Mutating a minibinder against a bacterial iron transporter

The target is a bacterial iron transporter, possibly a single domain of it: MKLSELKKGQSARIVAMPSSGGLRKRLAEMGMLVGEVVRVEGVAPLGDPVELLVRRYRLTLRKSEIGNITVEEVQ

The starting minibinder is: SRDVKELEELAEALANALASGASKEAIFEIAFRVQKKMLILEDDDSEEAKRLKEEGDRLVDEVQEKFANQ

Predicted complex (target, then binder):
Amino acid sequence: MKLSELKKGQSARIVAMPSSGGLRKRLAEMGMLVGEVVRVEGVAPLGDPVELLVRRYRLTLRKSEIGNITVEEVQ
Amino acid sequence: SRDVKELEELAEALANALASGASKEAIFEIAFRVQKKMLILEDDDSEEAKRLKEEGDRLVDEVQEKFANQ
């Protein structure tokens, strides 16, 4: 499933990142790595942007930034 | 450097985990650590660091192909 499909309170492990480019590098520098577990902490009323918890850090990202990230839901 | 040696050890561990069919969770944990060490070494342009970062990238791609299509 895609990271953008998660709802508030759901957690998932990143199984695939975008192939390449500056976006992948920026996301990696923020801790968005293959194997990392993320949790959706909030979604704005229009469904964008999305607030994620990555380890101990909160990141606010738009669906255009996370739309190609493949995840696997975890409990 | 210490970071280069640690990346070498982590890459070897990831390659062994993939070859031996280790658990998905174990493979992802090692892959995460490989990527973190590669970020620490991103500004190291020595030939050894460049080779290991390339190997780490290849192994992480293998992890993604293994689990994203299943």

Every structure here, and every verdict on whether binding rises, falls or holds, comes from computation rather than measurement.

If the binder is given Glu42→Arg, it will likely bind no differently. In the starting design, which serves as the working design, Glu42 sits in a loop near the like charge of the target's Glu29. Arginine removes that repulsion but only grazes Glu29 and forms no salt bridge. The mutation is not kept.

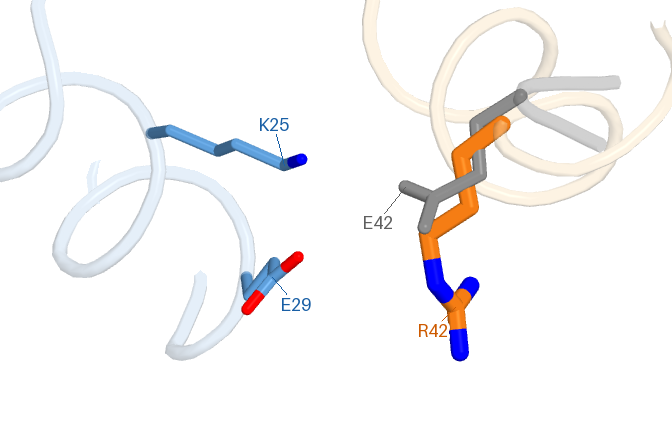
Glu42→Arg beside the target's Lys25 and Glu29, with the old side chain gray, the new one orange and target residues blue. In every panel, a dashed line is a polar contact in that particular model; the text goes by what most predictions agree on, which may be fewer bonds.

With Phe28→Leu, Leu39→Phe, Asp61→Pro and Ala68→Glu, predicted binding comes out far weaker than for the working design. On the binder's second helix, Phe28 had covered the target's Arg13, Val15, Val34 and Gly35, while Leu39 lay against its Ala28, Glu29 and Leu33. The other two residues only skim the target from the third helix, though proline there could disrupt backbone hydrogen bonding. The mutant cannot be placed reliably, and all four mutations are dropped without any one taking the blame.

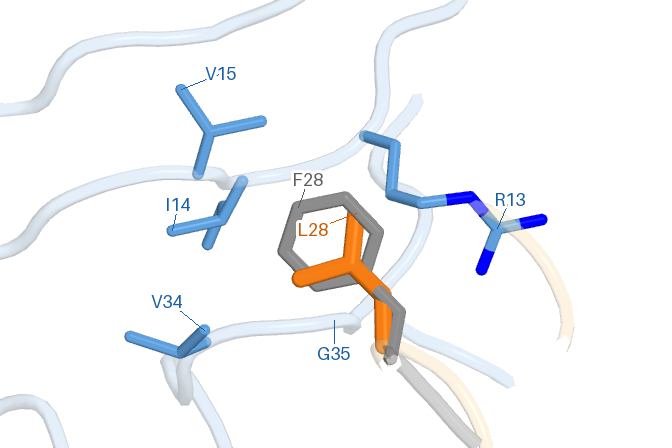
Phe28→Leu among the target's Arg13, Val15, Val34 and Gly35.

The binder bearing Phe28→Tyr and Gln64→Met is predicted to engage the target less tightly than the working design does. Gln64, on the third helix, had rested on the target's Ala16 and Val34 and hydrogen-bonded to the backbone of its Met17. Methionine lacks the amide for that bond, while tyrosine brings a hydroxyl to a largely nonpolar patch. Either could matter, but the mutant's position is uncertain. Neither is retained.

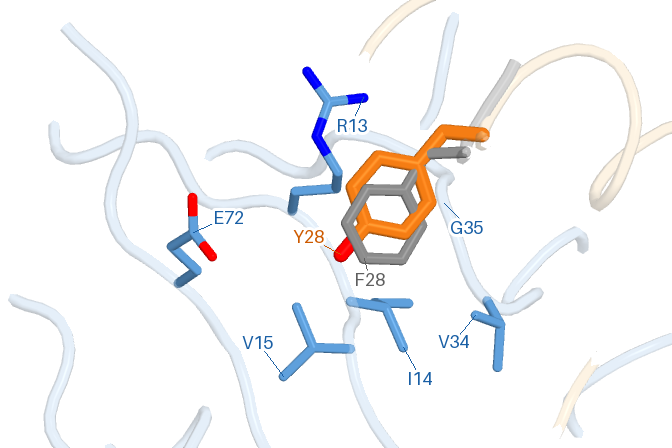
Phe28→Tyr near the target's Arg13, Val15, Val34 and Glu72.

Under Gln35→Phe, Leu39→Phe, Glu42→Leu and Gln64→Ser, computed binding goes down sharply. Gln35, on the binder's second helix, had nestled against the target's Leu33 and Val34 and hydrogen-bonded to the Val34 backbone. Phenylalanine cannot make that bond, and serine at 64 is probably too short to reach Met17. Losing both anchors is a plausible cause, though no dependable complex emerges to confirm it. The set is discarded.

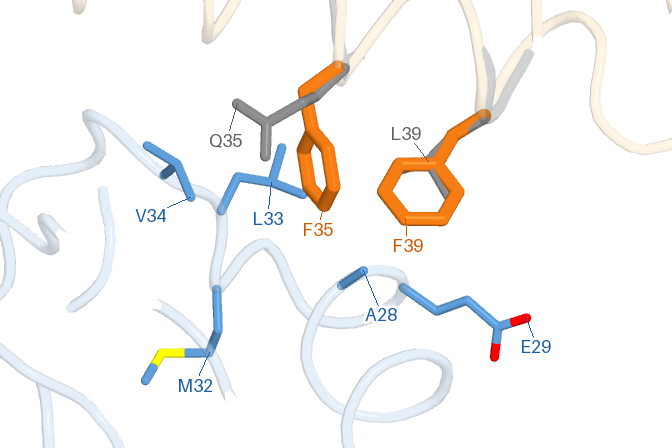
Leu39→Phe and Gln35→Phe, laid onto the earlier pose, near the target's Ala28, Glu29, Leu33 and Val34.

When Lys36→Arg is applied, modelled binding should persist about unchanged. This second-helix lysine leans on the target's Leu33, whereas arginine keeps the charge and merely brushes it. That contact appears to count for little, and the working design keeps lysine.

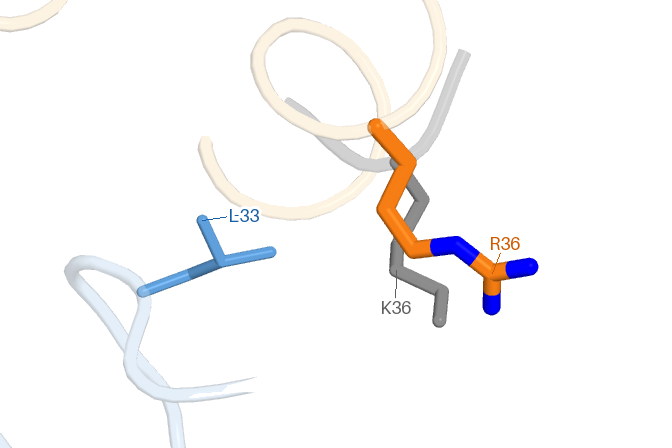
Lys36→Arg next to the target's Leu33.

The interface with Glu42→Arg and Gln64→Arg is likely far poorer than that of the working design. No trustworthy arrangement is found, but Arg42 alone was neutral, so suspicion falls on Arg64. It would put a long, positive side chain near the target's Arg24 and might disturb the hydrogen bond to Met17. Both mutations are set aside.

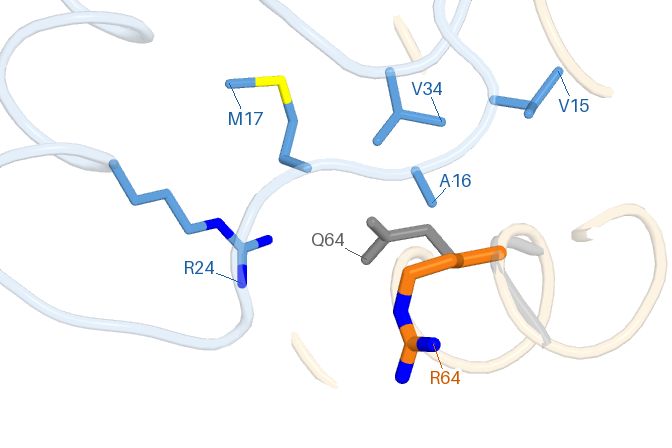
Gln64→Arg, laid onto the earlier pose, near the target's Ala16, Met17, Arg24 and Val34.

Given Gln35→Met, the binder will likely bind far worse, and the mutation is not adopted. Methionine is close to glutamine in size and could in principle lie against the target's Leu33 and Val34, yet the mutant finds no settled position. The likely loss is the hydrogen bond to the Val34 backbone, since a backbone group covered by a binder needs a polar partner to replace water.

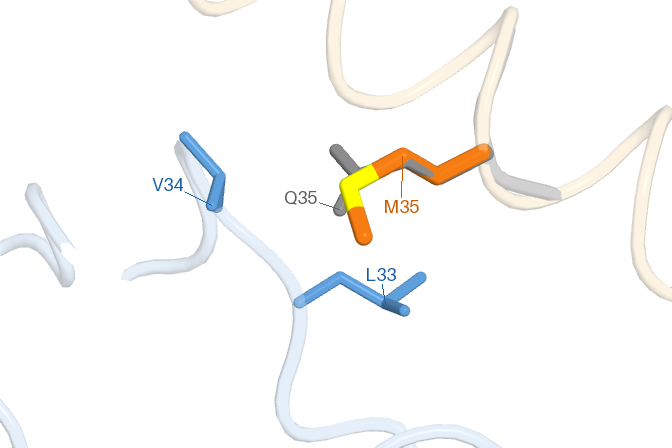
Gln35→Met, laid onto the earlier pose, beside the target's Leu33 and Val34.

With Ala31→Asp, predicted binding comes out much weaker. Ala31, on the binder's second helix, makes only slight contact with the target's Val34. Aspartate would press a larger, charged group against this nonpolar residue, which may explain why the complex is no longer well defined. Alanine stays.

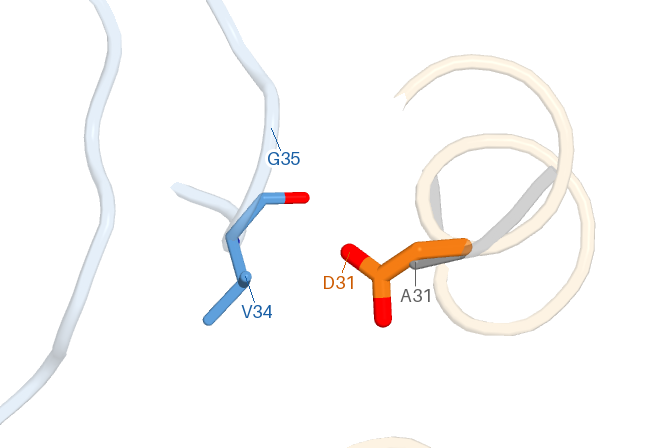
Ala31→Asp, laid onto the earlier pose, facing the target's Val34 and Gly35.

The binder bearing Glu42→Asp and Gln64→Glu is predicted to engage the target more tightly than the working design does. Asp42 remains near the target's Glu29 but gains a salt bridge to its Lys25. Glu64 preserves glutamine's contacts with Ala16, Val34 and the Met17 backbone, and adds a salt bridge to the target's Arg24. Both acids thus pair with bases on one target helix, though their shares cannot be separated. This mutant becomes the working design.

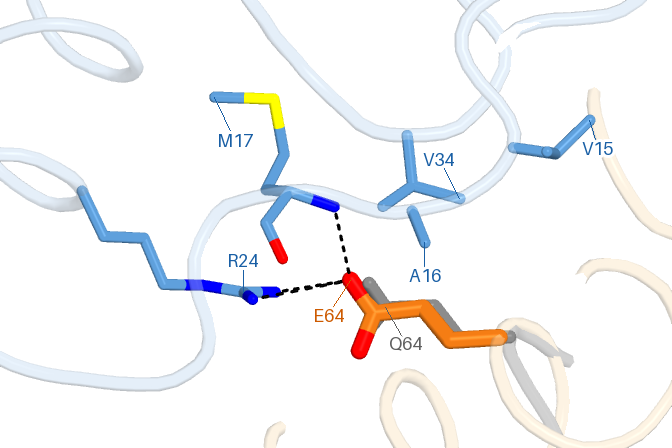
Gln64→Glu among the target's Ala16, Met17, Arg24 and Val34.

Under Phe32→Val, computed binding goes up. The second-helix phenylalanine had lain across the target's Leu33, Glu36 and Arg55, while valine meets its Gly35 and Glu36. The binder's Lys36 now forms a salt bridge with the target's Glu36, despite coming close to Arg55. Removing the bulky ring apparently makes room for this pairing. Val32 joins the working design.

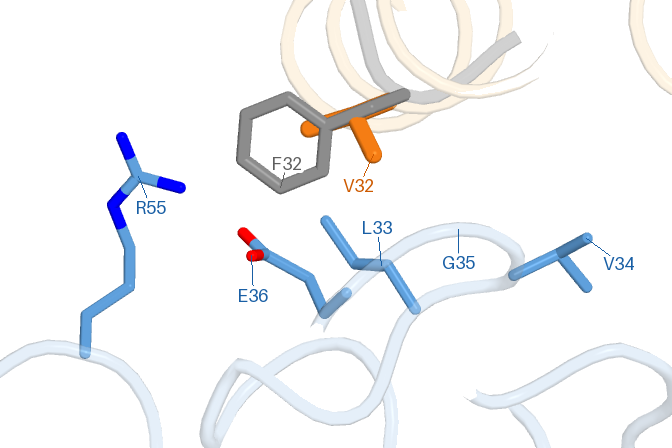
Phe32→Val near the target's Leu33, Gly35, Glu36 and Arg55.

When Phe28→Leu and Asp42→Gln are applied, modelled binding should weaken. Leucine still reaches the target's Arg13 and Gly35 but loses Val15 and Val34. Neutral Gln42 escapes repulsion from the target's Glu29 but gives up the bridge to Lys25. Either loss could be responsible, and neither mutation is kept.

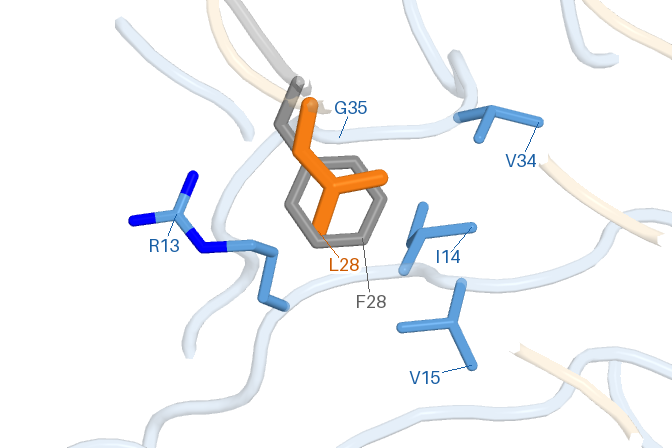
Phe28→Leu against the target's Arg13, Val15, Val34 and Gly35.

The interface with Arg2→Lys and Val32→Phe is likely much poorer than that of the working design. Position 2, on the binder's first helix, has no lasting target contact with either residue. The restored ring returns to the target's Leu33 and Arg55, and the bridge from the binder's Lys36 to the target's Glu36 disappears. This reversal supports the inference that position 32 is better small, and the working design stands.

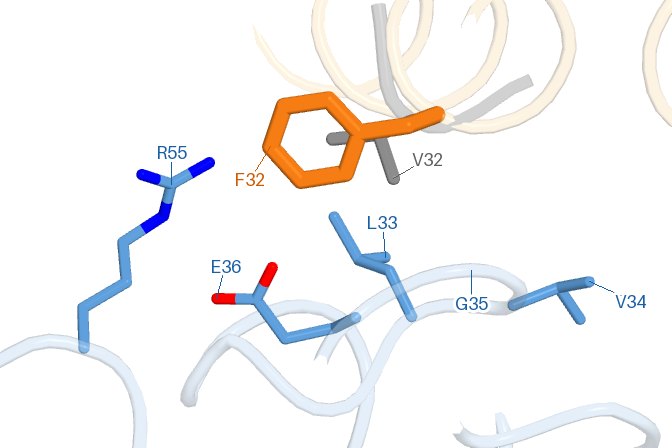
Val32→Phe near the target's Leu33, Glu36 and Arg55.

If the binder is given Lys24→His, Phe28→Trp, Gln35→Trp and Lys36→Asp, it will likely bind far worse. Lys24, on its second helix, had formed a salt bridge with the target's Glu72, which mostly neutral histidine would struggle to maintain. Asp36 would face the target's acidic Glu36, and two tryptophans could crowd the surface around Val34. With no credible placement, these causes cannot be told apart. All four are dropped.

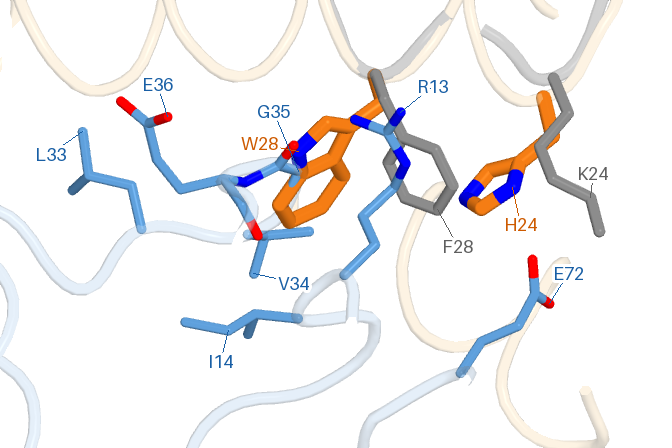
Phe28→Trp and Lys24→His, laid onto the earlier pose, near the target's Arg13, Val34, Gly35 and Glu72.

With Lys24→Glu and Gln35→Ala, predicted binding comes out far weaker. Glu24 would set an acid opposite the target's Glu72, and alanine cannot hydrogen-bond to its Val34 backbone. The mutant's position is unresolved, as with every other replacement of Gln35, and the pair is not retained.

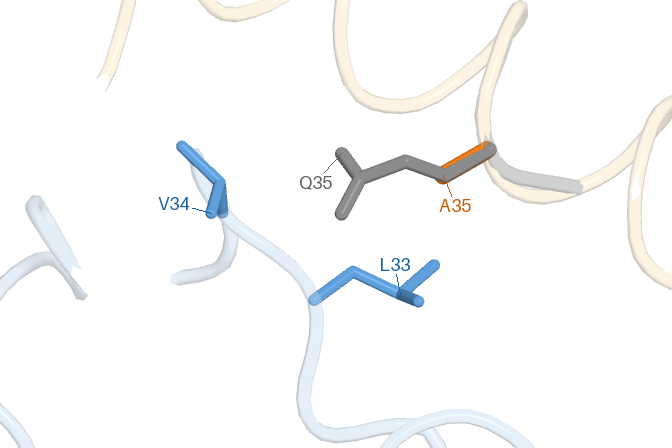
Gln35→Ala, laid onto the earlier pose, beside the target's Leu33 and Val34.

The binder bearing Lys24→Glu and Leu39→Phe is predicted to engage the target less tightly than the working design does. The bridge to the target's Glu72 becomes a repulsion. Phe39 keeps contact with the target's Glu29 but loses its Ala28, and the binder's Asp42 parts from the target's Lys25. Neither mutation is kept. Because Glu24 permits a defined complex here, Ala35 probably contributed to the previous mutant's steeper fall.

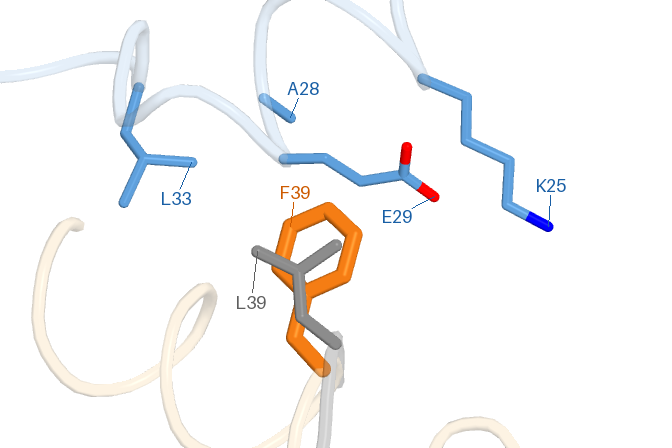
Leu39→Phe near the target's Lys25, Ala28, Glu29 and Leu33.

Under Glu9→Ala, Glu25→Thr, Lys36→Arg and Asp61→Glu, computed binding goes up. Binder positions 9 and 61 make no persistent target contact before or after, and Thr25 gives up a faint one with the target's Arg13. Arg36 leaves the target's Leu33, keeps the bridge to its Glu36 and lies against its Arg55, plausibly because flat guanidinium groups can stack despite their like charge. Arginine was neutral here when position 32 held phenylalanine, so the gain may depend on Val32 or on the accompanying mutations. The contacts do not settle this. All four are carried forward.

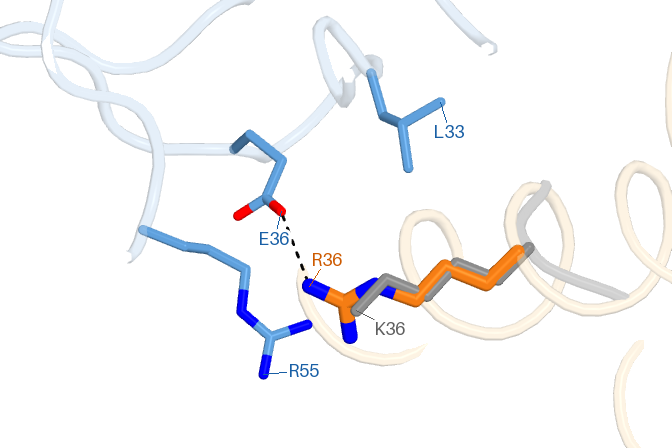
Lys36→Arg near the target's Leu33, Glu36 and Arg55.

This mutant is the best overall, with a confidently modelled interface and predicted binding far better than at the start: SRDVKELEALAEALANALASGASKTAIFEIAVRVQRKMLILDDDDSEEAKRLKEEGDRLVEEVEEKFANQ

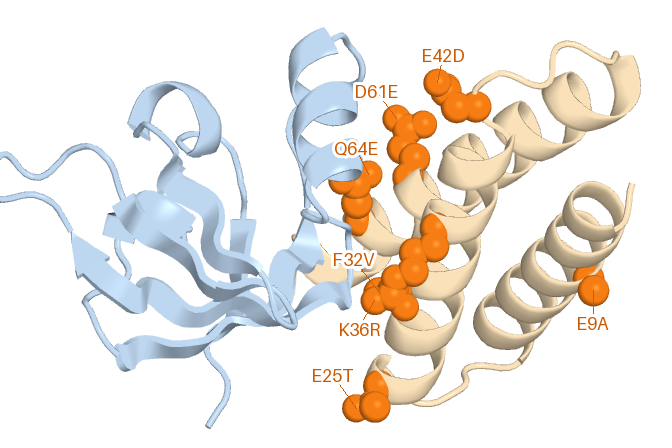
The final complex, with the target pale blue, the binder pale orange and side chains that differ from the start as orange spheres.

The predictions favor a binder that surrounds the target's Val34 with closely fitted side chains. Phe28 covers the patch by Val15, Ala31 stays small and uncharged, Val60 adds nonpolar contact, and Leu39 rests on the neighbouring target helix. Two polar side chains satisfy the target's backbone, Gln35 at Val34 and Glu64 at Met17, with Gln35 the most clearly needed.

Around this centre they favor complementary charges: binder Lys24 for target Glu72, Asp42 for target Lys25, Glu64 for target Arg24, and arginine or lysine at 36 for target Glu36, aided by a small valine at 32. They disfavor a ring at 32, an acid at 31 and a nonpolar residue at 35. Less certainly, since these came with other mutations, they also disfavor an acid at 24, arginine at 64, phenylalanine at 39 and replacing Phe28.